The starting design is a 121-residue nanobody set against a NUDIX hydrolase from Gammaproteobacteria. All structures here are model-generated, and the binding effects are predicted from them rather than measured.

Target: MDDAAIPERDNDTAWRSRLRRALEGAPPAAVGGDHPGLTGERSAAHAAAVLIPVVAAPEPFIWFTQRSAALRHHPGQISFPGGRVEAFDADARAAALREAQEEIGLAPHHVEILGELPEYRTVTSFAIRPYVGWVDPLAAAEVAPDEMEVARLFGVPLEYALDHRHFRREPIERGGRRYRVYSIDYADNHIWGATAGMLYGLLDRLATLEAGDDGRCAGG

Starting nanobody: QVQLQESGGGLVQAGGSLRLSCAASGRLSRSYAMGWYRQAPGKERELVATINYWGFATYADSVRGRFTIARDNAKNTVYLQMNSLNPEDTAVYYCNARHLRRRDDPEYNYWGQGTQVTVSS

The two are predicted to dock like this:
Amino acid sequence: MDDAAIPERDNDTAWRSRLRRALEGAPPAAVGGDHPGLTGERSAAHAAAVLIPVVAAPEPFIWFTQRSAALRHHPGQISFPGGRVEAFDADARAAALREAQEEIGLAPHHVEILGELPEYRTVTSFAIRPYVGWVDPLAAAEVAPDEMEVARLFGVPLEYALDHRHFRREPIERGGRRYRVYSIDYADNHIWGATAGMLYGLLDRLATLEAGDDGRCAGG
Amino acid sequence: QVQLQESGGGLVQAGGSLRLSCAASGRLSRSYAMGWYRQAPGKERELVATINYWGFATYADSVRGRFTIARDNAKNTVYLQMNSLNPEDTAVYYCNARHLRRRDDPEYNYWGQGTQVTVSS
Repeated sequence: MDDAAIPERDNDTAWRSRLRRALEGAPPAAVGGDHPGLTGERSAAHAAAVLIPVVAAPEPFIWFTQRSAALRHHPGQISFPGGRVEAFDADARAAALREAQEEIGLAPHHVEILGELPEYRTVTSFAIRPYVGWVDPLAAAEVAPDEMEVARLFGVPLEYALDHRHFRREPIERGGRRYRVYSIDYADNHIWGATAGMLYGLLDRLATLEAGDDGRCAGG
Repeated sequence: QVQLQESGGGLVQAGGSLRLSCAASGRLSRSYAMGWYRQAPGKERELVATINYWGFATYADSVRGRFTIARDNAKNTVYLQMNSLNPEDTAVYYCNARHLRRRDDPEYNYWGQGTQVTVSS
């Protein structure tokens, strides 16, 4: 890649730097680092990985997919590209990249992994490892979602997605139990559950970085 | 089974504008990118701009900021707005539709017959 041919952009460069710094080092590895309020089978958690793809642009944005309404599991759900970690994957990072390529045609060489967020446990017994990726803008026209699995590919501005004011907590009932999950709306898109939760986790990570930068705990 | 029909080419003075259109006959799935390539006399065919079904676009450096690609999925049509034209933009412009998940298969890559754009000084 020829970095010298692409002029630096103030907003793009600033966001990439903020994200990279917020994600430096390993995510907190809690001994017994289960999601608080875990309600699924802990010993049977299925390993999964997702890519949170931040696309470089004058106004950077995050790609989301909406599942086809015809699919058996989670029809119409909005999520990040991702899936199960398979035995042939070198690690969860490789699984996230493989799944993004399979689902939306995003080639791994267009993605710089900036870091990893803490594992996210779902009520459906998945343990999800989320990776934040910085996507080369040259990839934008090359992506092609799998027509059978993905109904839509759309972007949410990074500045909108990383703003506490746009998140709400919603009650949800599953298996006779009540849970509270995050949600965020953008245009006609309702993003909730694990996807919103992981996004909120990134927002918290940035807030923590900014508090540490001024040497004290700043209120949000 | 898909045919691409270009229109909008012609002669224009330097500094002027043209708008190319390319309509696809037949069905293109959402996995197709549509775009424009050009070939000047004695030169290799080169990418000008490409856009996928969801509106994400890529431009050659030589046209960035001057040309805009847009796609109307309901009409199976791609447009190229060319502003601030200069004589170096003189070329035959070819419409292209290619399947982004079957890139190596010629049956999934369609070309129009081309439309001449000539920019006089």

Numbering runs sequentially along each chain, not by an antibody scheme. In CDR1, the binder's Ser29, Arg30 and Ser31 hydrogen-bond to Glu147 in a target loop. In CDR2, Asn52 bonds to the backbone of target Ala140 and Val143, while Trp54 and Phe56 cover a hydrophobic patch. In CDR3, Arg98, Leu100 and Arg103 gather around target Glu142, and Arg101 bonds to target backbone.

Each mutant is made from the best design so far, called the parent, and compared with it.

## Mutant 1

Problem: Binder Ala33 and Ala57 graze target Ala141, Ala57 also brushes Ala140, and Arg98 forms a salt bridge with target Glu142. Is Ala33Leu + Ala57Trp + Arg98Lys predicted to bind more strongly than the parent?

Solution: No, predicted binding is far weaker, and the model cannot place the mutant reliably. Added bulk or a disturbed salt bridge could be responsible, but the replacements cannot be judged separately. The starting design remains the parent.

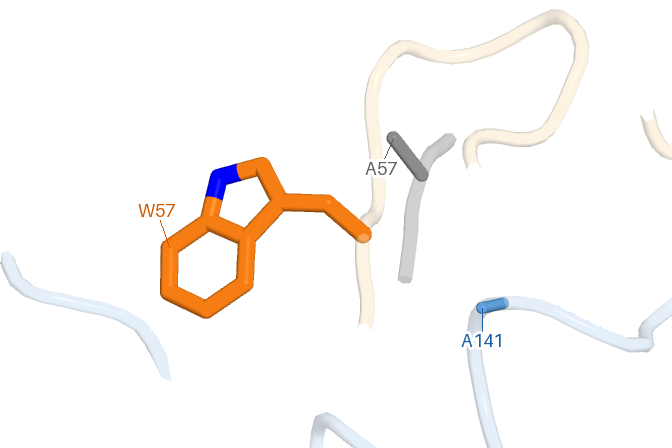
Ala57Trp beside target Ala141, with the old side chain gray, the new one orange and the target blue. Here and below, any dashes link polar atoms that lie close in one sampled model; the description keeps to bonds found in a majority of the models.

## Mutant 2

Problem: Binder Ala57 makes only glancing contact with target Ala140 and Ala141. After Ala57Phe, how well is the nanobody expected to bind?

Solution: Probably better than before. Phenylalanine only skims the same alanines, so the contacts do not explain the gain. Ala57Phe is carried forward.

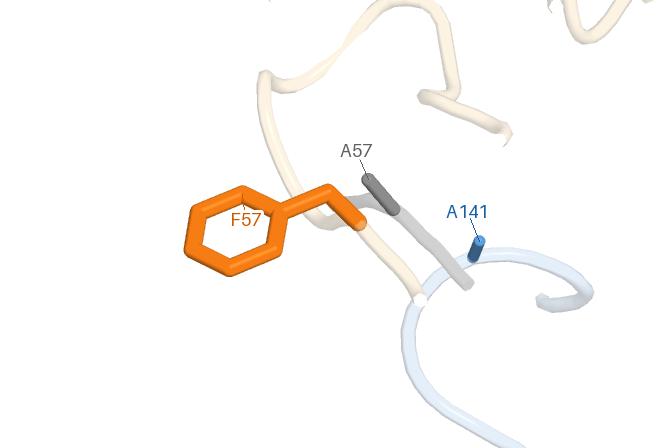
Ala57Phe beside target Ala141.

## Mutant 3

Problem: Binder Gly55 has no lasting target contact, Phe56 rests against target Phe61, Trp63, Ala140, Leu153 and Phe154, and Thr58 brushes target Pro137, Leu138 and Ala141. Does Gly55Leu + Phe56Tyr + Thr58Arg outperform the parent in predicted binding?

Solution: Yes, it outperforms. Tyr56 stays against target Phe61, Trp63 and Ala140, loses the other packing and adds a hydrogen bond to Trp63. Arg58 lies along target Leu138 and forms a salt bridge with Glu142, while Leu55 finds no steady partner. The new polar bonds plausibly help, though no replacement can be credited alone. All three pass into the parent.

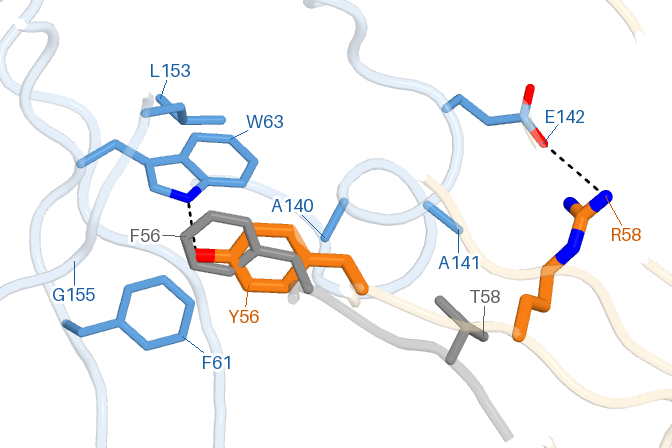
Phe56Tyr + Thr58Arg among target residues including Phe61, Trp63, Ala140 and Glu142.

## Mutant 4

Problem: Binder Tyr56 sits against target Phe61, Trp63 and Ala140 and hydrogen-bonds to Trp63. What happens to binding when the nanobody carries Tyr56Ala?

Solution: Predicted binding deteriorates sharply, and no dependable complex emerges. A methyl group can neither cover the aromatic patch nor make the hydrogen bond, which probably explains the loss. Tyr56 stays.

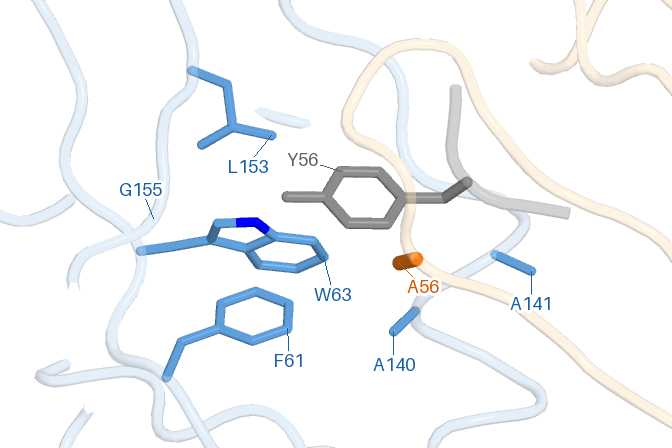
Tyr56Ala facing target Phe61, Trp63, Ala140 and Leu153.

## Mutant 5

Problem: Binder Tyr56 covers the patch around target Trp63, Phe57 grazes target Ala141, and Arg103 holds target Glu142 by a salt bridge and a hydrogen bond to its backbone. Is Tyr56Arg + Phe57Tyr + Arg103Asn beneficial, detrimental or neutral?

Solution: It is predicted to be strongly detrimental, leaving the binder's position uncertain. Putting a charge on the hydrophobic patch and removing one beside the glutamate may both be costly. The parent is unchanged.

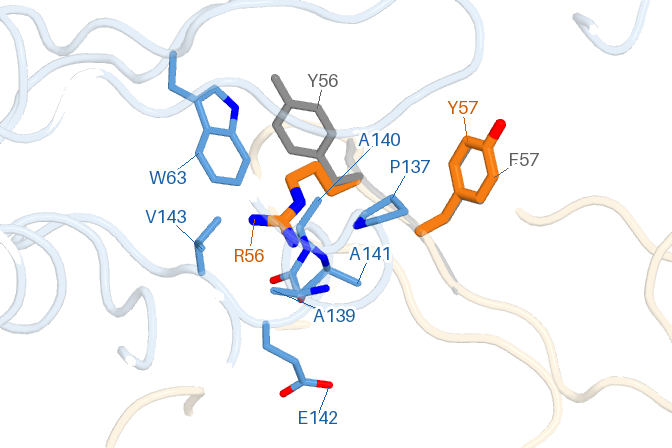
Tyr56Arg + Phe57Tyr, laid onto the parent's pose, near target Trp63, Ala140 and Ala141.

## Mutant 6

Problem: Binder Ser29 hydrogen-bonds to target Glu147. Does Ser29Ala hurt or help binding?

Solution: It hurts predicted binding badly, and the model settles on no clear arrangement. Alanine lacks only serine's hydroxyl, which suggests that this group's bond to the glutamate is an important anchor. Ser29 is retained.

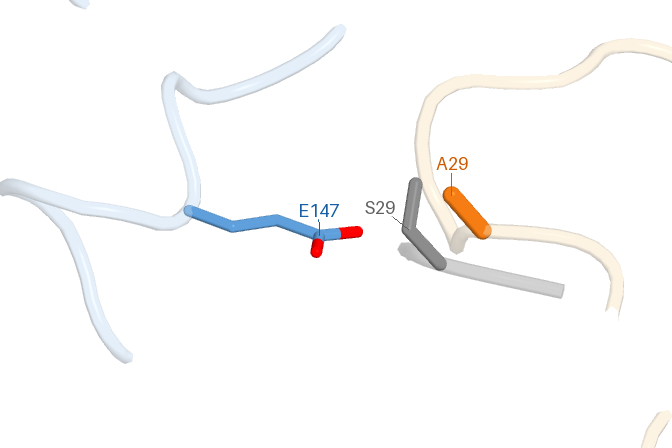
Ser29Ala beside target Glu147.

## Mutant 7

Problem: Binder Tyr56 packs against the aromatic patch and bonds to target Trp63. Binder Arg101 hydrogen-bonds to the backbone of target Glu102 and Ala144 and lies against Ala144 and Asp146. Is Tyr56Phe + Arg101Gly a stronger binder than the parent?

Solution: No, it is predicted to be much weaker, with no trustworthy placement. Earlier parents carry Phe56 and still form a modelled interface, so suspicion falls mainly on losing the arginine side chain, though this mutant does not isolate it. Neither replacement is kept.

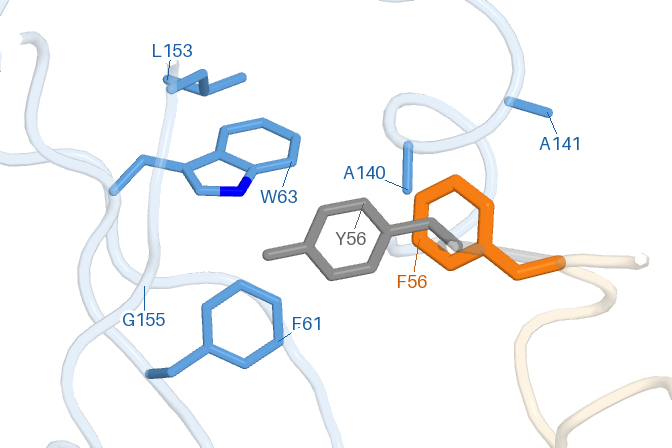
Tyr56Phe facing target Phe61, Trp63, Ala140 and Leu153.

## Mutant 8

Problem: Binder Arg30 and Ser31 bond to target Glu147 through their backbones, and Ser31 also through its side chain. Arg30 reaches the target backbone at Ala151, as Arg101 does at Glu102 and Ala144. After Arg30Leu + Ser31Ala + Arg101Trp, how well is the nanobody expected to bind?

Solution: Probably far less well than before, and its contacts cannot be assigned. Each replacement trades a hydrogen-bonding side chain for a more hydrophobic one, which likely suits this polar surface poorly. The parent stands.

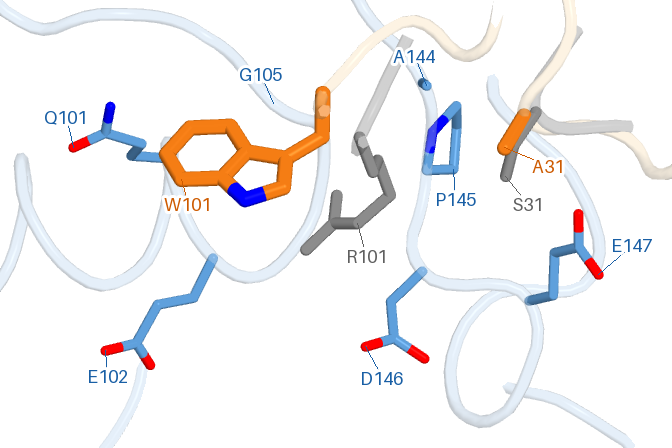
Ser31Ala + Arg101Trp, laid onto the parent's pose, near target Glu102, Ala144, Asp146 and Glu147.

## Mutant 9

Problem: Binder Arg30 bonds to target Glu147 and Ala151, Phe57 skims target Ala141, and Leu100 nestles against target Glu142 and Ala144. Does Arg30Met + Phe57Tyr + Leu100Ser outperform the parent at binding?

Solution: No, it is predicted to underperform by a wide margin, without a convincing bound structure. Methionine cannot supply arginine's side-chain hydrogen bonds, and serine offers little of leucine's packing surface, so either could contribute. The tyrosine's part is unknown, and all three are dropped.

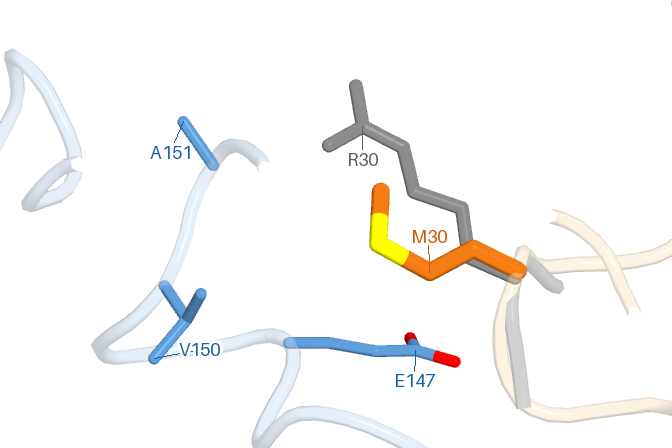
Arg30Met, laid onto the parent's pose, near target Glu147, Val150 and Ala151.

## Mutant 10

Problem: Binder Ser31 holds target Glu147 with both its backbone and its hydroxyl. What happens to binding when the nanobody carries Ser31Met?

Solution: Computed binding deteriorates greatly, and the binder's placement becomes unreliable. Methionine removes the hydroxyl and adds bulk, probably disrupting the close approach of CDR1 to the carboxylate. Ser31 stays.

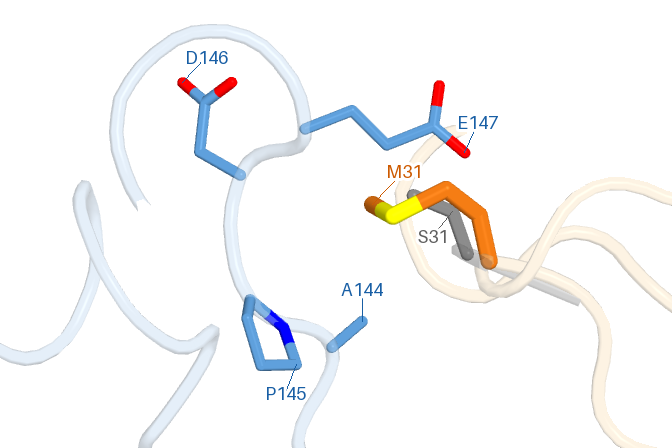
Ser31Met beside target Ala144, Pro145, Asp146 and Glu147.

## Mutant 11

Problem: Binder Leu100 presses against target Glu142 and Ala144. Which label fits Leu100Lys: beneficial, detrimental or neutral?

Solution: The prediction is heavily detrimental, with no well-defined complex. A positive charge might seem welcome near a glutamate, but this position appears to need leucine's nonpolar packing, a reading also consistent with the Leu100Ser-containing mutant. Leu100 is kept.

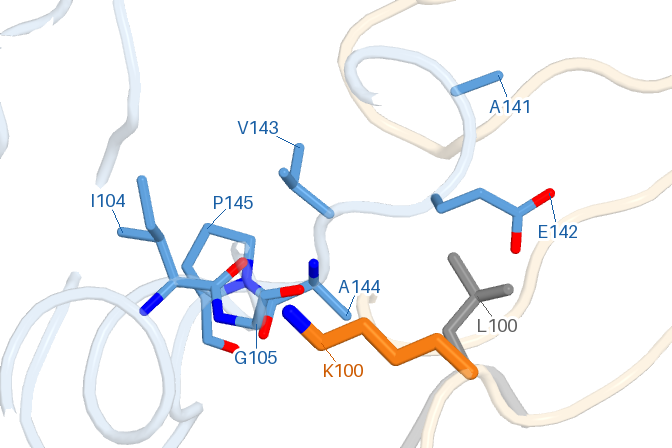
Leu100Lys, laid onto the parent's pose, near target Ile104, Glu142 and Ala144.

## Mutant 12

Problem: Binder Trp54 leans on target Pro145, Arg152 and Leu153, while His99 has no persistent target contact. Does Trp54Leu + His99Asn hurt or help binding?

Solution: It helps, according to the prediction. Leu54 still meets target Pro145 and Leu153, though not Arg152, and Asn99 makes no steady contact. Elsewhere, binder Arg101 gains a salt bridge with target Asp146. A smaller hydrophobic side chain seems sufficient at position 54, and either replacement might let CDR3 settle differently. Both are carried forward.

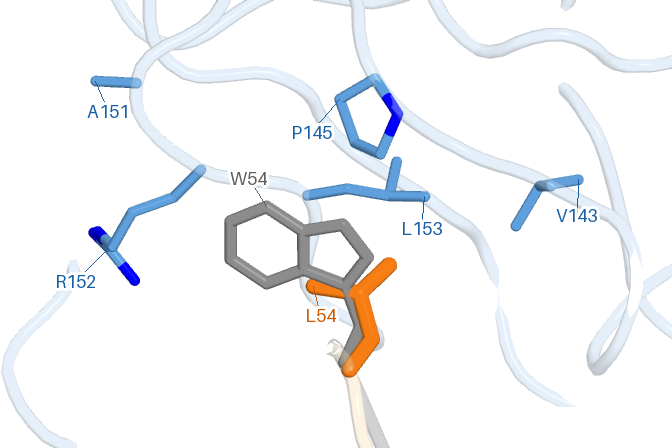
Trp54Leu near target Pro145, Arg152 and Leu153.

## Mutant 13

Problem: In the new parent, binder Tyr56 still covers target Phe61, Trp63 and Ala140 and bonds to Trp63. Is Tyr56Asp a stronger binder than this parent?

Solution: No, it is modelled as far weaker and cannot be positioned with confidence. Aspartate lacks the ring and would bury a charge against hydrophobic residues. Together with Tyr56Ala, this points to a need for aromatic packing. Tyr56 remains.

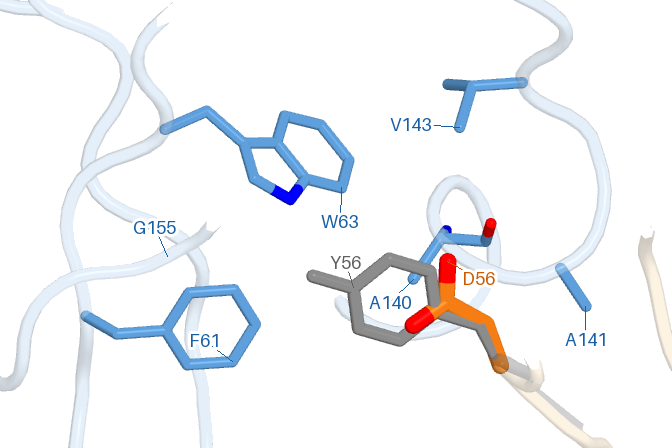
Tyr56Asp, laid onto the parent's pose, facing target Phe61, Trp63 and Ala140.

## Mutant 14

Problem: Binder Arg98 forms a salt bridge with target Glu142. After Arg98Ile, how well is the nanobody expected to bind?

Solution: Probably much less well than before, with no reliable bound arrangement. Isoleucine cannot pair with the carboxylate, and the other arginines apparently do not compensate. The earlier Arg98Lys keeps the charge but comes with other replacements, so whether lysine could serve is unresolved. Arg98 stays.

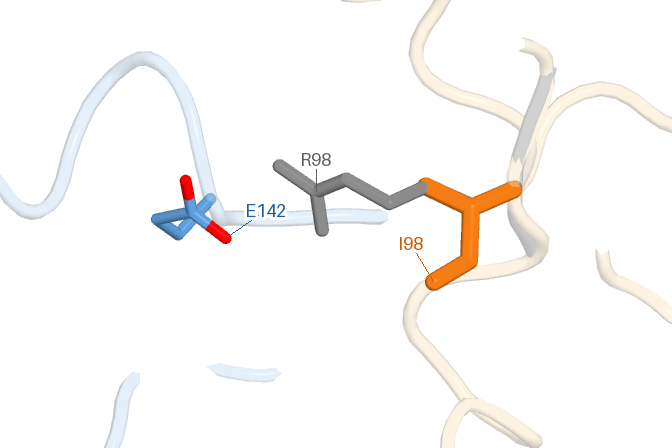
Arg98Ile beside target Glu142.

## The resulting design

The best design overall is mutant 12, which carries Trp54Leu + Gly55Leu + Phe56Tyr + Ala57Phe + Thr58Arg + His99Asn. It is predicted to bind far better than the starting nanobody, and its interface is modelled with confidence.

Final nanobody: QVQLQESGGGLVQAGGSLRLSCAASGRLSRSYAMGWYRQAPGKERELVATINYLLYFRYADSVRGRFTIARDNAKNTVYLQMNSLNPEDTAVYYCNARNLRRRDDPEYNYWGQGTQVTVSS

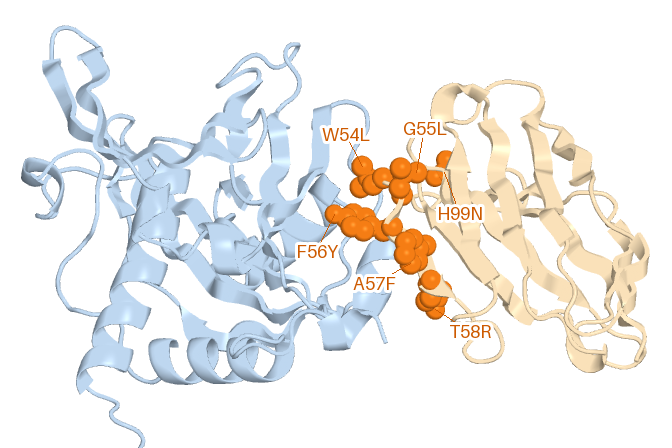
The whole final complex, with the target pale blue, the binder pale orange and side chains that differ from the start as orange spheres.

## What this target wants

The predictions favor polar anchors on two target glutamates. Glu147 calls for small hydroxyl side chains at binder positions 29 and 31. Glu142 is met by binder arginines at 58, 98 and 103, with nonpolar Leu100 alongside; of these, Arg98 and Leu100 are supported by single replacements. Binder Arg30, Asn52 and Arg101 add hydrogen bonds to the target backbone, and Arg101 pairs with target Asp146, although none is tested alone.

On the hydrophobic side, the predictions favor an aromatic ring at binder position 56 against target Phe61 and Trp63, with tyrosine adding a hydrogen bond. Leucine at 54 appears enough to cover target Pro145 and Leu153, and phenylalanine is preferred to alanine at 57 despite its light contact.

They argue against removing the ring or adding charge at 56, stripping the CDR1 serine hydroxyls, making 98 hydrophobic, or putting lysine at 100 merely because an acidic target residue lies nearby.